# Reading a BLUF Domain's Surface, One Mutation at a Time

The surface this binder covers is a patchwork. One helix of the target offers a greasy strip with a positive charge at its far end. Beside it, strands and loops bring in small nonpolar residues, acidic side chains and exposed backbone. A binder here has to satisfy both oil and charge.

The target is a BLUF domain-containing protein from Rhodobacterales; BLUF domains are known as flavin-binding sensors of blue light. The binder is a small protein of 73 residues. Every structure and every effect on binding described here was computed, not measured in a laboratory.

Target sequence: MPLLQLIYASRPFGFDAGTLLDILFKARATNAAADVTGCLICRDDLYLQLLEGPAENVQRIYDKITHDDRHVEVTQLVNKPVSERMFGAWAMRDDPVQTWMWTRAEVDCGAVNSASEDDVLQIFRRLAAQPQENS

Starting binder sequence: SKDAVFREIAAEFFRNIRRLLDEGNVEDARDYLRLFERSLARFRKKDKPPEAMKSPEFEKELREVEKAVEEAQ

In silico complex, binder last:
């Protein structure tokens, strides 16, 4: 059965730079219960999140995110079926946004909104290829 | 449990900071540390935060990472 892969970007709402742990706790609980896995890449000017799982559950989680005041300027970048998960070991892995992905100036000038699907997927593929140890 | 979830999040955070420092990416490490610290401070003010957030083990590792980032600057 195909899985849905959905990637979106959002901007942290001003004073909400301190909401990272709120998001991670909620995502890990919600995703585990819904057979959803993913990765959140975060910086104080950008959240970039990948969700993978049963289409119904991924869509439901995304709909809740679009109504969540901790995420503003939500833009969907990828929404496609896939045959396997990129982050299947993680209810929600978290990684920092790094300068090689996008500088702050690039984000400020709209680079995320103009990124191609392949640009976005390559960021996550590069992270997924890096070994992660649970310890 | 909330403690187990926090321990997993913290472990990932510490690994990411150390990886960034090992790669010489000090600016990104500093920014990620500051983001995490702000979020930690906010979350500790909530009703019934995970006890693991105040544990001696976590506090020690956080101090070690803070020192490593400071020394790399």
């Amino acid at each position: 059965m195909p899985l849905l892969q959905l990637i979106y970007a959002s901007r942290p709402f001003g004073f909400d730079a301190g909401t990272l742990l709120d998001i991670l706790f909620k995502a890990r609980a919600t995703n585990a219960a819904a057979d959803v896995t993913g990765c959140l890449i975060c910086r104080d000017d950008l959240y970039l999140q990948l969700l993978e799982g049963p289409a119904e559950n991924v869509q439901r989680i995304y709909d809740k995110i679009t109504h969540d005041d901790r995420h503003v300027e939500v833009t969907q970048l990828v929404n496609k079926p896939v045959s396997e998960r990129m982050f299947g070991a993680w209810a929600m892995r978290d990684d920092p946004v790094q300068t090689w992905m996008w500088t702050r100036a690039e984000v400020d000038c709209g680079a995320v909104n103009s990124a191609s699907e392949d640009d976005v997927l390559q960021i996550f593929r590069r992270l997924a290829a890096q070994p992660q140890e649970n310890s | 449990s909330k403690d187990a979830v926090f321990r997993e999040i913290a472990a990932e955070f510490f690994r990411n900071i150390r990886r960034l420092l090992d790669e010489g990416n000090v600016e990104d490490a500093r920014d990620y540390l500051r983001l995490f610290e702000r979020s930690l401070a906010r979350f500790r003010k909530k009703d019934k935060p995970p006890e693991a957030m105040k544990s001696p083990e976590f506090e020690k590792e956080l101090r070690e990472v803070e020192k490593a980032v400071e020394e790399a600057q």

On the target, L20, L21, L24 and F25 form the greasy strip, with R28 further along the same helix. C42 and R43 lie on a neighboring strand, D94, D95 and P96 on another, and V97, Q98 and T99 in the loop that follows. The binder meets them mainly with its first two helices. Helix 1 sets V5, F6 and I9 against the target's F25, while E8 and E12 form salt bridges with its R28. Helix 2 places Y32, L35 and S39 over the strands and the start of the target's helix.

Each design below changes one or two residues of the template, the best design so far.

## 1. R38L

R38 is on binder helix 2, at the fringe of the interface, with only light contact to the target's A17, G18 and D44. The mutation swaps a long, charged side chain for a shorter, greasy one.

Binding is predicted to stay about the same, so the template is unchanged. L38 grazes only G18. The original arginine had no firm contact to lose, which probably explains the small effect.

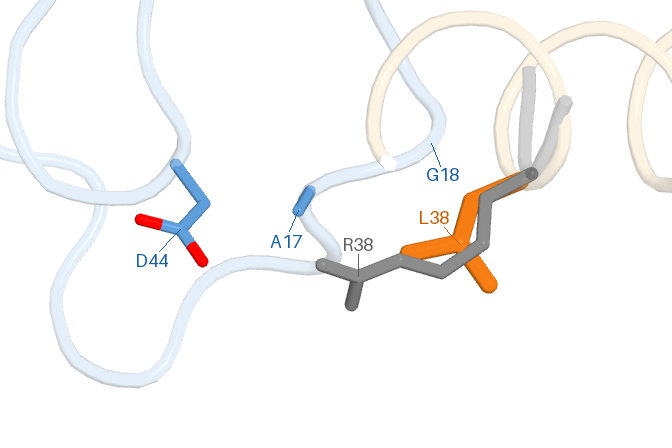
R38L near target residues A17, G18 and D44, with the old side chain in gray, the new one in orange and the target's residues in blue. In every panel, a dashed line is a polar contact in that particular model; the text goes by what most predictions agree on, which may be fewer bonds.

## 2. L35D

L35, also on helix 2, sits against the target's A17, L20, C42 and R43. The mutation puts a negatively charged aspartate in place of this greasy side chain.

This design is predicted to weaken binding drastically, and the template stays. The model gives no reliable placement for the variant, so its new contacts can't be read. A likely reason is that a charged group is costly to bury where leucine had nonpolar neighbors.

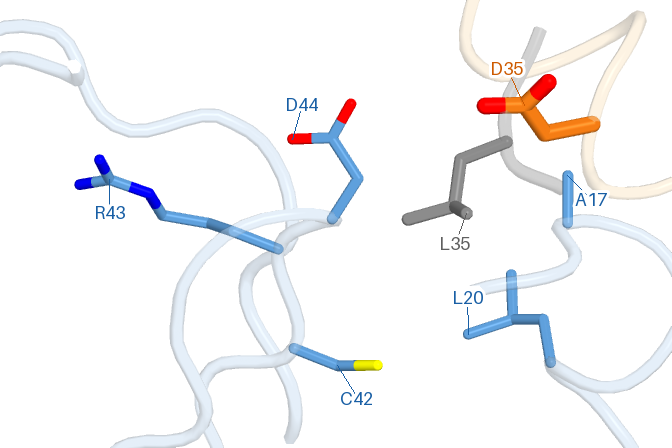
L35D beside target residues A17, L20, C42, R43 and D44.

## 3. R42E and F43Q

These neighbors lie near the end of helix 2. R42 forms salt bridges with the target's D16 and D22 and rests on G18. F43 packs against L21, D22 and F25. One mutation reverses a charge; the other replaces an aromatic ring with a polar amide.

Together they are predicted to strengthen binding, and this design becomes the template. Q43 still packs on L21 and F25 and gains a hydrogen bond to D22. E42 keeps its contact with G18 but now sits near D16, another negative charge. The hydrogen bond may help, but the contacts don't explain why losing two salt bridges is tolerated, and the pair can't be credited separately.

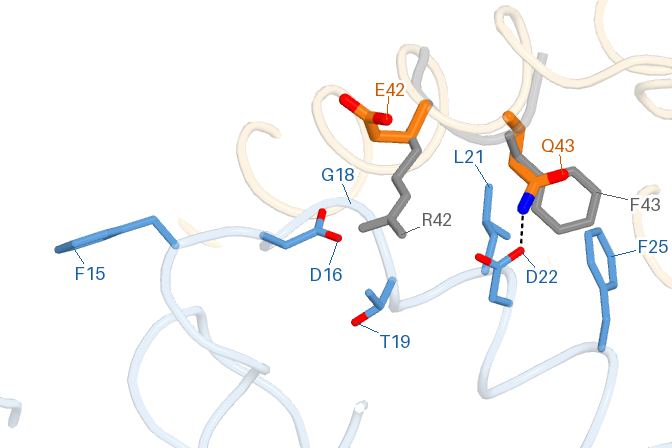
R42E and F43Q around target residues F15, D16, G18, T19, L21, D22 and F25.

## 4. V5D

V5 is near the start of helix 1, packed on the target's F25 and R28. The mutation replaces a small greasy residue with a negatively charged one.

Binding is predicted to strengthen again, and V5D joins R42E and F43Q in the template. D5 still touches both residues and adds a salt bridge with R28. That opposite-charge pairing is the likely benefit, gained without giving up the contact with F25.

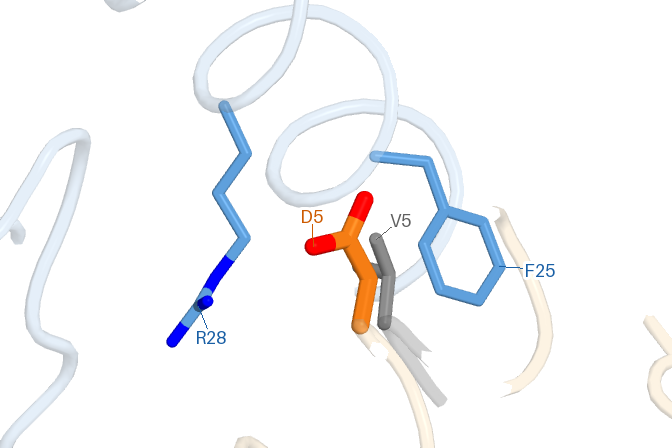
V5D facing target residues F25 and R28.

## 5. E42L

This design revisits position 42, where the template's glutamate rests on the target's G18. Leucine removes the charge and adds a greasy side chain of moderate size.

The prediction is a severe loss of binding, so E42 stays. With no dependable pose for the variant, the contacts can't say why. The result does suggest that a greasy residue is a poor substitute here, even though the glutamate makes few contacts of its own.

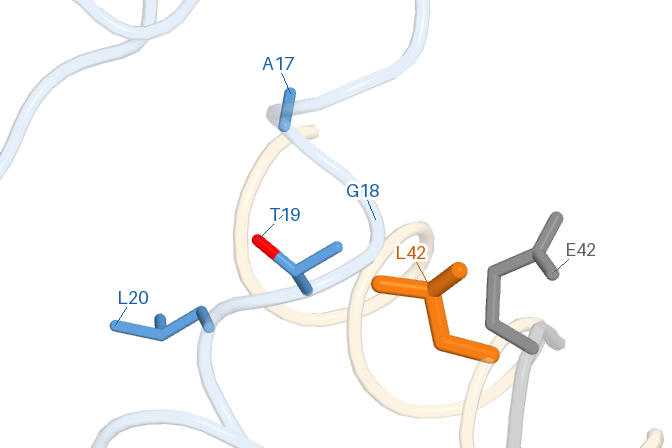
E42L, with the variant laid onto the earlier design's pose, near target residues A17, G18, T19 and L20.

## 6. E23N

E23 is toward the end of helix 1 and only brushes the target's Q98. Asparagine is shorter and carries no charge.

Predicted binding hardly moves, and the template is kept. N23 makes no lasting contact, while the binder's nearby R19 picks up a hydrogen bond to the backbone of P131. The original side chain was contributing little, so little was probably at stake.

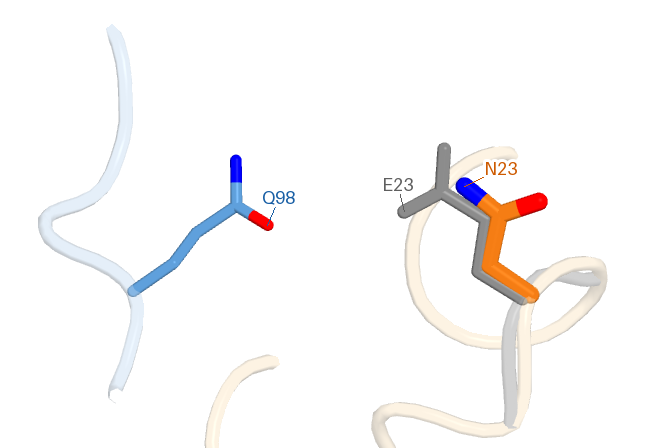
E23N near target residue Q98.

## 7. R19L and E23Q

R19, on the same helix, lightly touches the target's D95, Q98 and Q130. It becomes leucine, while E23, at the edge of Q98, becomes glutamine.

The pair is predicted to leave binding about where it was, and neither mutation is carried forward. L19 has no steady contact, Q23 still only skims Q98, and the binder's R15 now packs on Q132. Both starting contacts were weak, which fits the muted result.

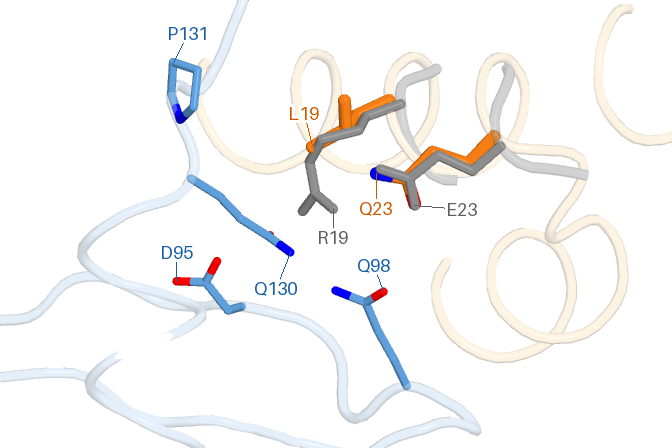
R19L and E23Q near target residues D95, Q98, Q130 and P131.

## 8. E8D and Y32L

E8, on helix 1, forms a salt bridge with the target's R28. Y32, on helix 2, packs on C42, D95 and P96 and hydrogen-bonds to D94. The first mutation shortens an acid; the second removes an aromatic ring and its hydroxyl.

Computed binding falls sharply, and the template stands. D8 keeps the salt bridge, but L32 loses all steady contact with the target. That points toward the lost tyrosine, though this pair alone can't prove it.

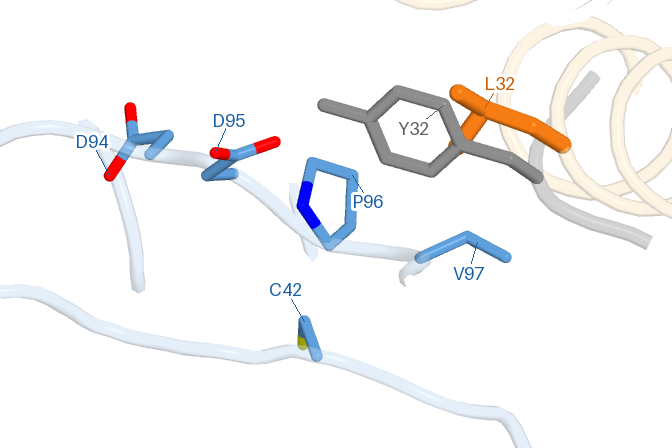
Y32L, from the design that also carries E8D, near target residues C42, D94, D95, P96 and V97.

## 9. D28Y

D28 begins the helix 2 side of the interface. It packs on the target's Q98 and hydrogen-bonds to both the side chain and the backbone of T99. Tyrosine trades its charge for a large aromatic ring.

No clear change in binding is predicted, and D28 remains. Y28 packs on V97, Q98 and T99 without the hydrogen bonds. The broader packing may offset their loss.

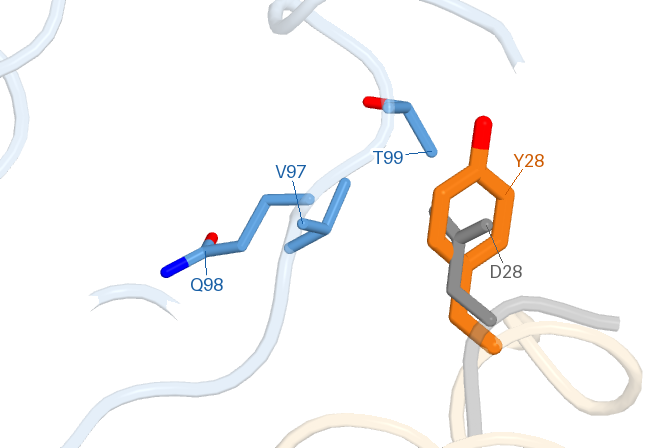
D28Y against target residues V97, Q98 and T99.

## 10. L40I

L40, on helix 2, makes slight contact with the target's L21. Isoleucine is the same size and just as greasy, but branches closer to the backbone.

The two versions are predicted to bind about equally well, so the template doesn't change. I40 touches L21 just as lightly, as expected from such a conservative swap at the margin.

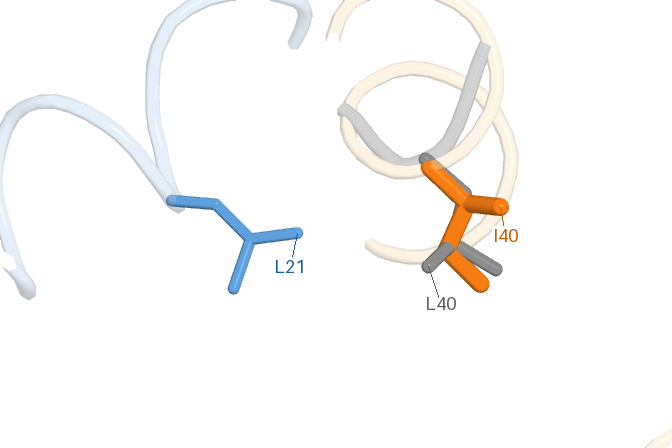
L40I near target residue L21.

## 11. E12Y and D31L

In the template, E12 on helix 1 lightly touches the target's W90, D94 and Q132. D31 on helix 2 forms a salt bridge with R104. Both acids are replaced, one by an aromatic residue and the other by a greasy one.

The outcome is a large predicted loss of binding, and both acids stay. Y12 packs on L24 and D94, and L31 on D44, but the whole binder shifts. K2 loses F25, and D5 loses its salt bridge with R28. The missing charge pairs with R104 and R28 may contribute, but the two mutations can't be separated.

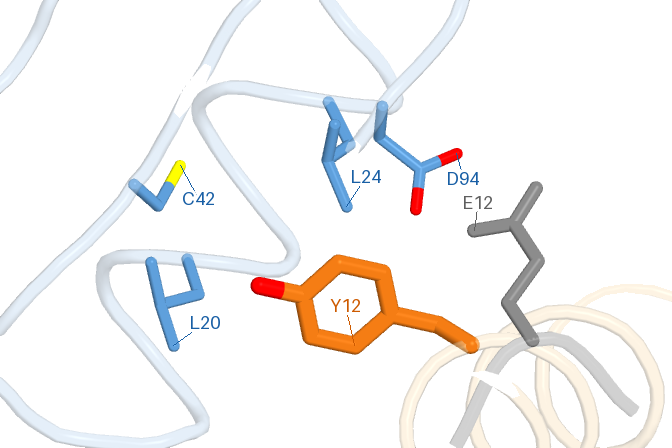
E12Y, from the design that also carries D31L, with the old binder laid onto the new pose near target residues L20, L24, C42 and D94.

## 12. D28E

Position 28 returns, with D28 still packed on the target's Q98 and hydrogen-bonded to T99. Glutamate keeps the negative charge on a longer side chain.

Binding is again predicted to be roughly unchanged, and the template keeps D28. E28 packs on Q98 and T99 but loses the hydrogen bonds. With tyrosine also tolerated here, those bonds are probably not decisive.

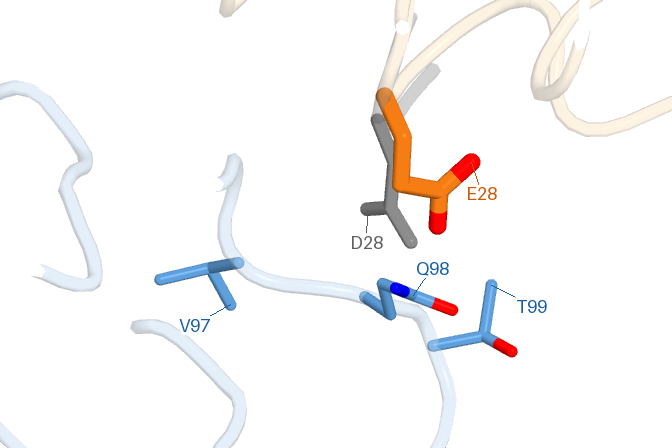
D28E against target residues V97, Q98 and T99.

## 13. D5W and D31Y

D5 touches the target's F25 and forms a salt bridge with R28, while D31 pairs with R104. Both acids give way to large aromatic residues.

This design is predicted to weaken binding greatly and is set aside. W5 packs on F25, R28 and A29, and Y31 hydrogen-bonds to the backbone of D44, but both salt bridges vanish. Y32 and L35 also lose C42. Extra aromatic surface apparently doesn't make up for the lost charge pairs, though the blame can't be divided.

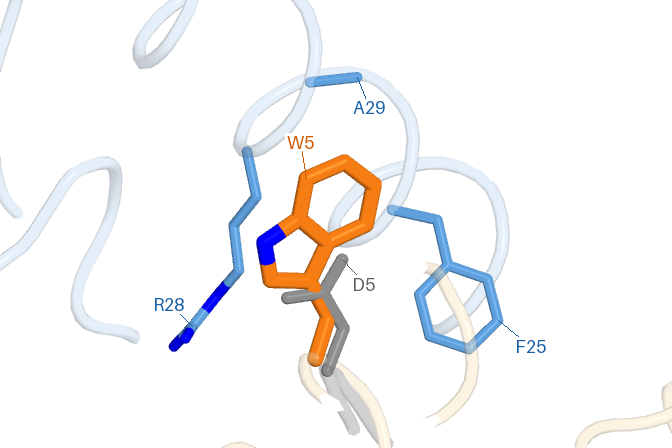
D5W, from the design that also carries D31Y, near target residues F25, R28 and A29.

## 14. D5V and Q43W

D5 again starts with its salt bridge to the target's R28. Q43 packs on L21 and hydrogen-bonds to D22. The mutations restore the original valine at position 5 and place a bulky aromatic at position 43.

Together they are predicted to weaken binding, so the template holds. V5 touches only F25. W43 keeps the hydrogen bond and packs on L21, D22 and F25, but K46 loses its salt bridge with D22. Fewer charge pairs may outweigh the added packing, though the two effects are entangled.

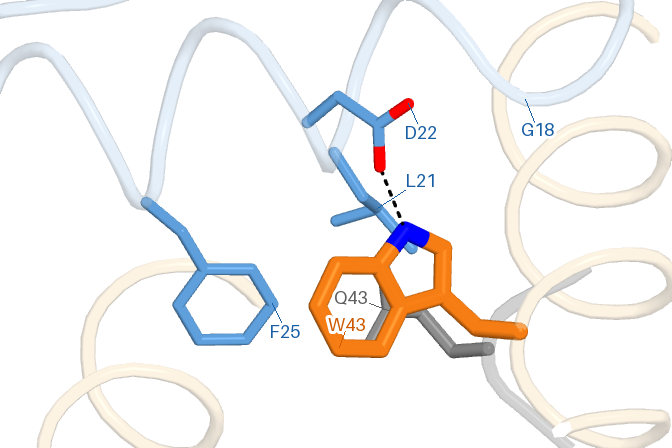
Q43W, from the design that also carries D5V, near target residues G18, L21, D22 and F25.

## 15. K2R and E71A

K2, at the start of helix 1, packs on the target's F25. E71, on helix 3, has no steady contact with the target. One mutation keeps a positive charge; the other removes a negative one.

Predicted binding is essentially level, and neither mutation is adopted. R2 still packs on F25, and A71 remains away from the target. With the contacts preserved, a small effect is unsurprising.

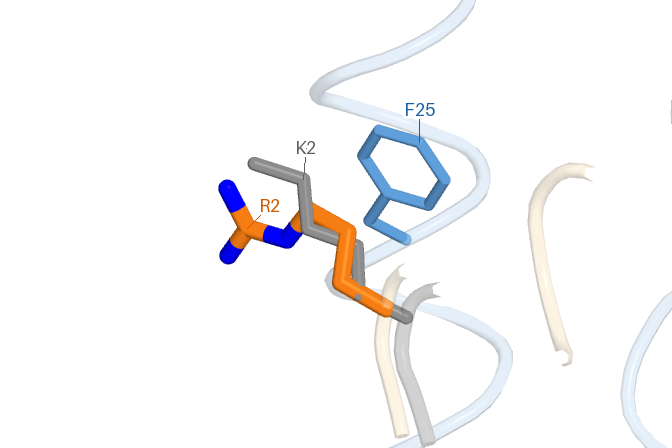
K2R, from the design that also carries E71A, near target residue F25.

## 16. D31P and Y32R

D31 holds its salt bridge with the target's R104. Beside it, Y32 packs on C42, D95 and P96 and hydrogen-bonds to D94. Proline and arginine replace them.

Binding is predicted to suffer badly, and the template is retained. R32 forms a salt bridge with D94 and packs on P96, but loses C42 and D95; P31 barely reaches R104. Proline also tends to disrupt helices, so it may be part of the problem, but the paired changes leave this unresolved.

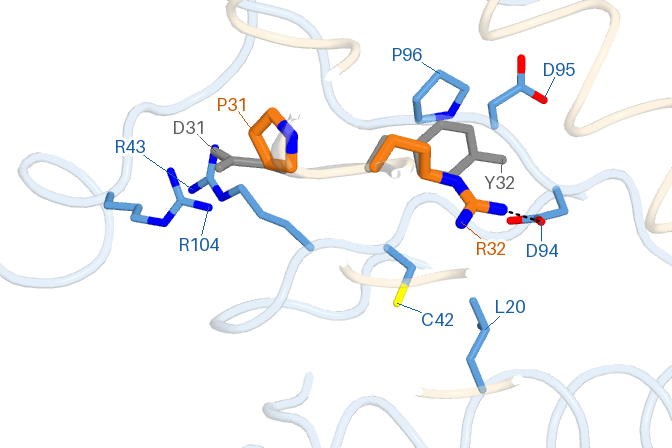
D31P and Y32R around target residues L20, C42, R43, D94, D95, P96 and R104.

## 17. Y32E

Now Y32 changes alone, from an aromatic residue touching the target's C42, D94, D95 and P96 to a negatively charged glutamate.

The predicted loss of binding is again large, and Y32 stays. E32 keeps P96 but sits near D94, a like charge, and loses C42 and D95. E12 gains a salt bridge with R93, evidently without rescuing the design. Repulsion and lost aromatic packing are the likely causes.

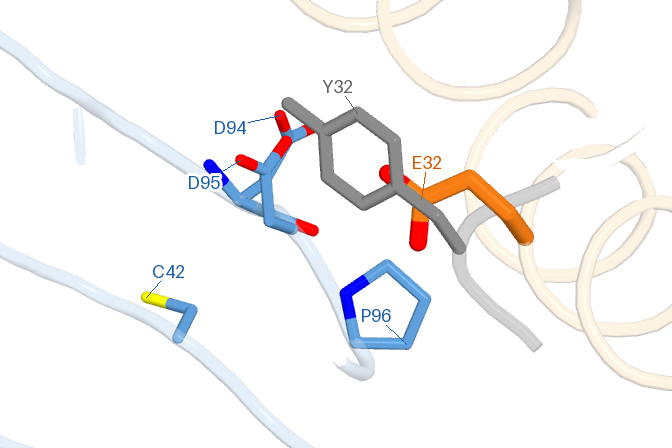
Y32E near target residues C42, D94, D95 and P96.

## The final design

The best design overall is the starting binder with V5D, R42E and F43Q. It is predicted to bind more strongly than the start.

Final binder sequence: SKDADFREIAAEFFRNIRRLLDEGNVEDARDYLRLFERSLAEQRKKDKPPEAMKSPEFEKELREVEKAVEEAQ

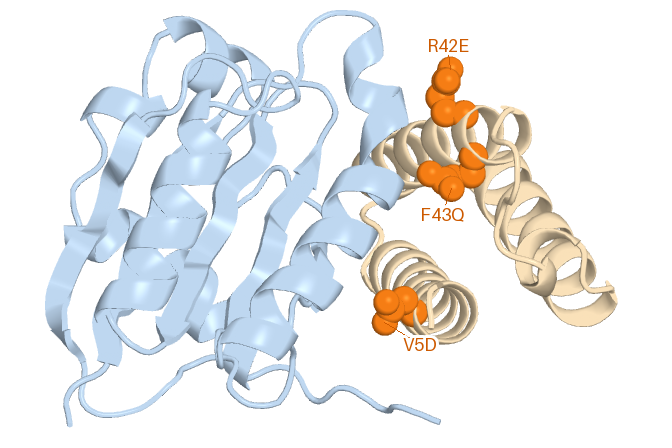
The whole final complex, with the target in pale blue, the binder in pale orange and the side chains that differ from the start as orange spheres.

## What this target wants from a binder

The predictions favor a greasy side chain at binder position 35, facing the target's A17, L20 and C42; aspartate there is heavily penalized. Position 32 favors tyrosine, which combines aromatic packing on C42 and P96 with a hydrogen bond to D94. Glutamate alone fails there, and leucine and arginine appear only in paired designs that also fail.

Near the target's R28, an acid at position 5 is favored over valine. D31, paired with R104, also looks worth keeping, although every replacement tried there came with a second mutation. At position 43, glutamine suits the mix of greasy L21 and acidic D22, but its benefit was never isolated from that of E42. Leucine at 42 is strongly disfavored, for reasons the contacts don't reveal.

Positions 19, 23, 38 and 40 tolerate the changes tried, as does 28 despite its hydrogen bonds. They look like better places to vary the sequence than to seek large gains. Above all, the predictions advise against burying a charge at 35, placing a negative charge beside D94, or assuming that a larger aromatic will make up for a lost salt bridge.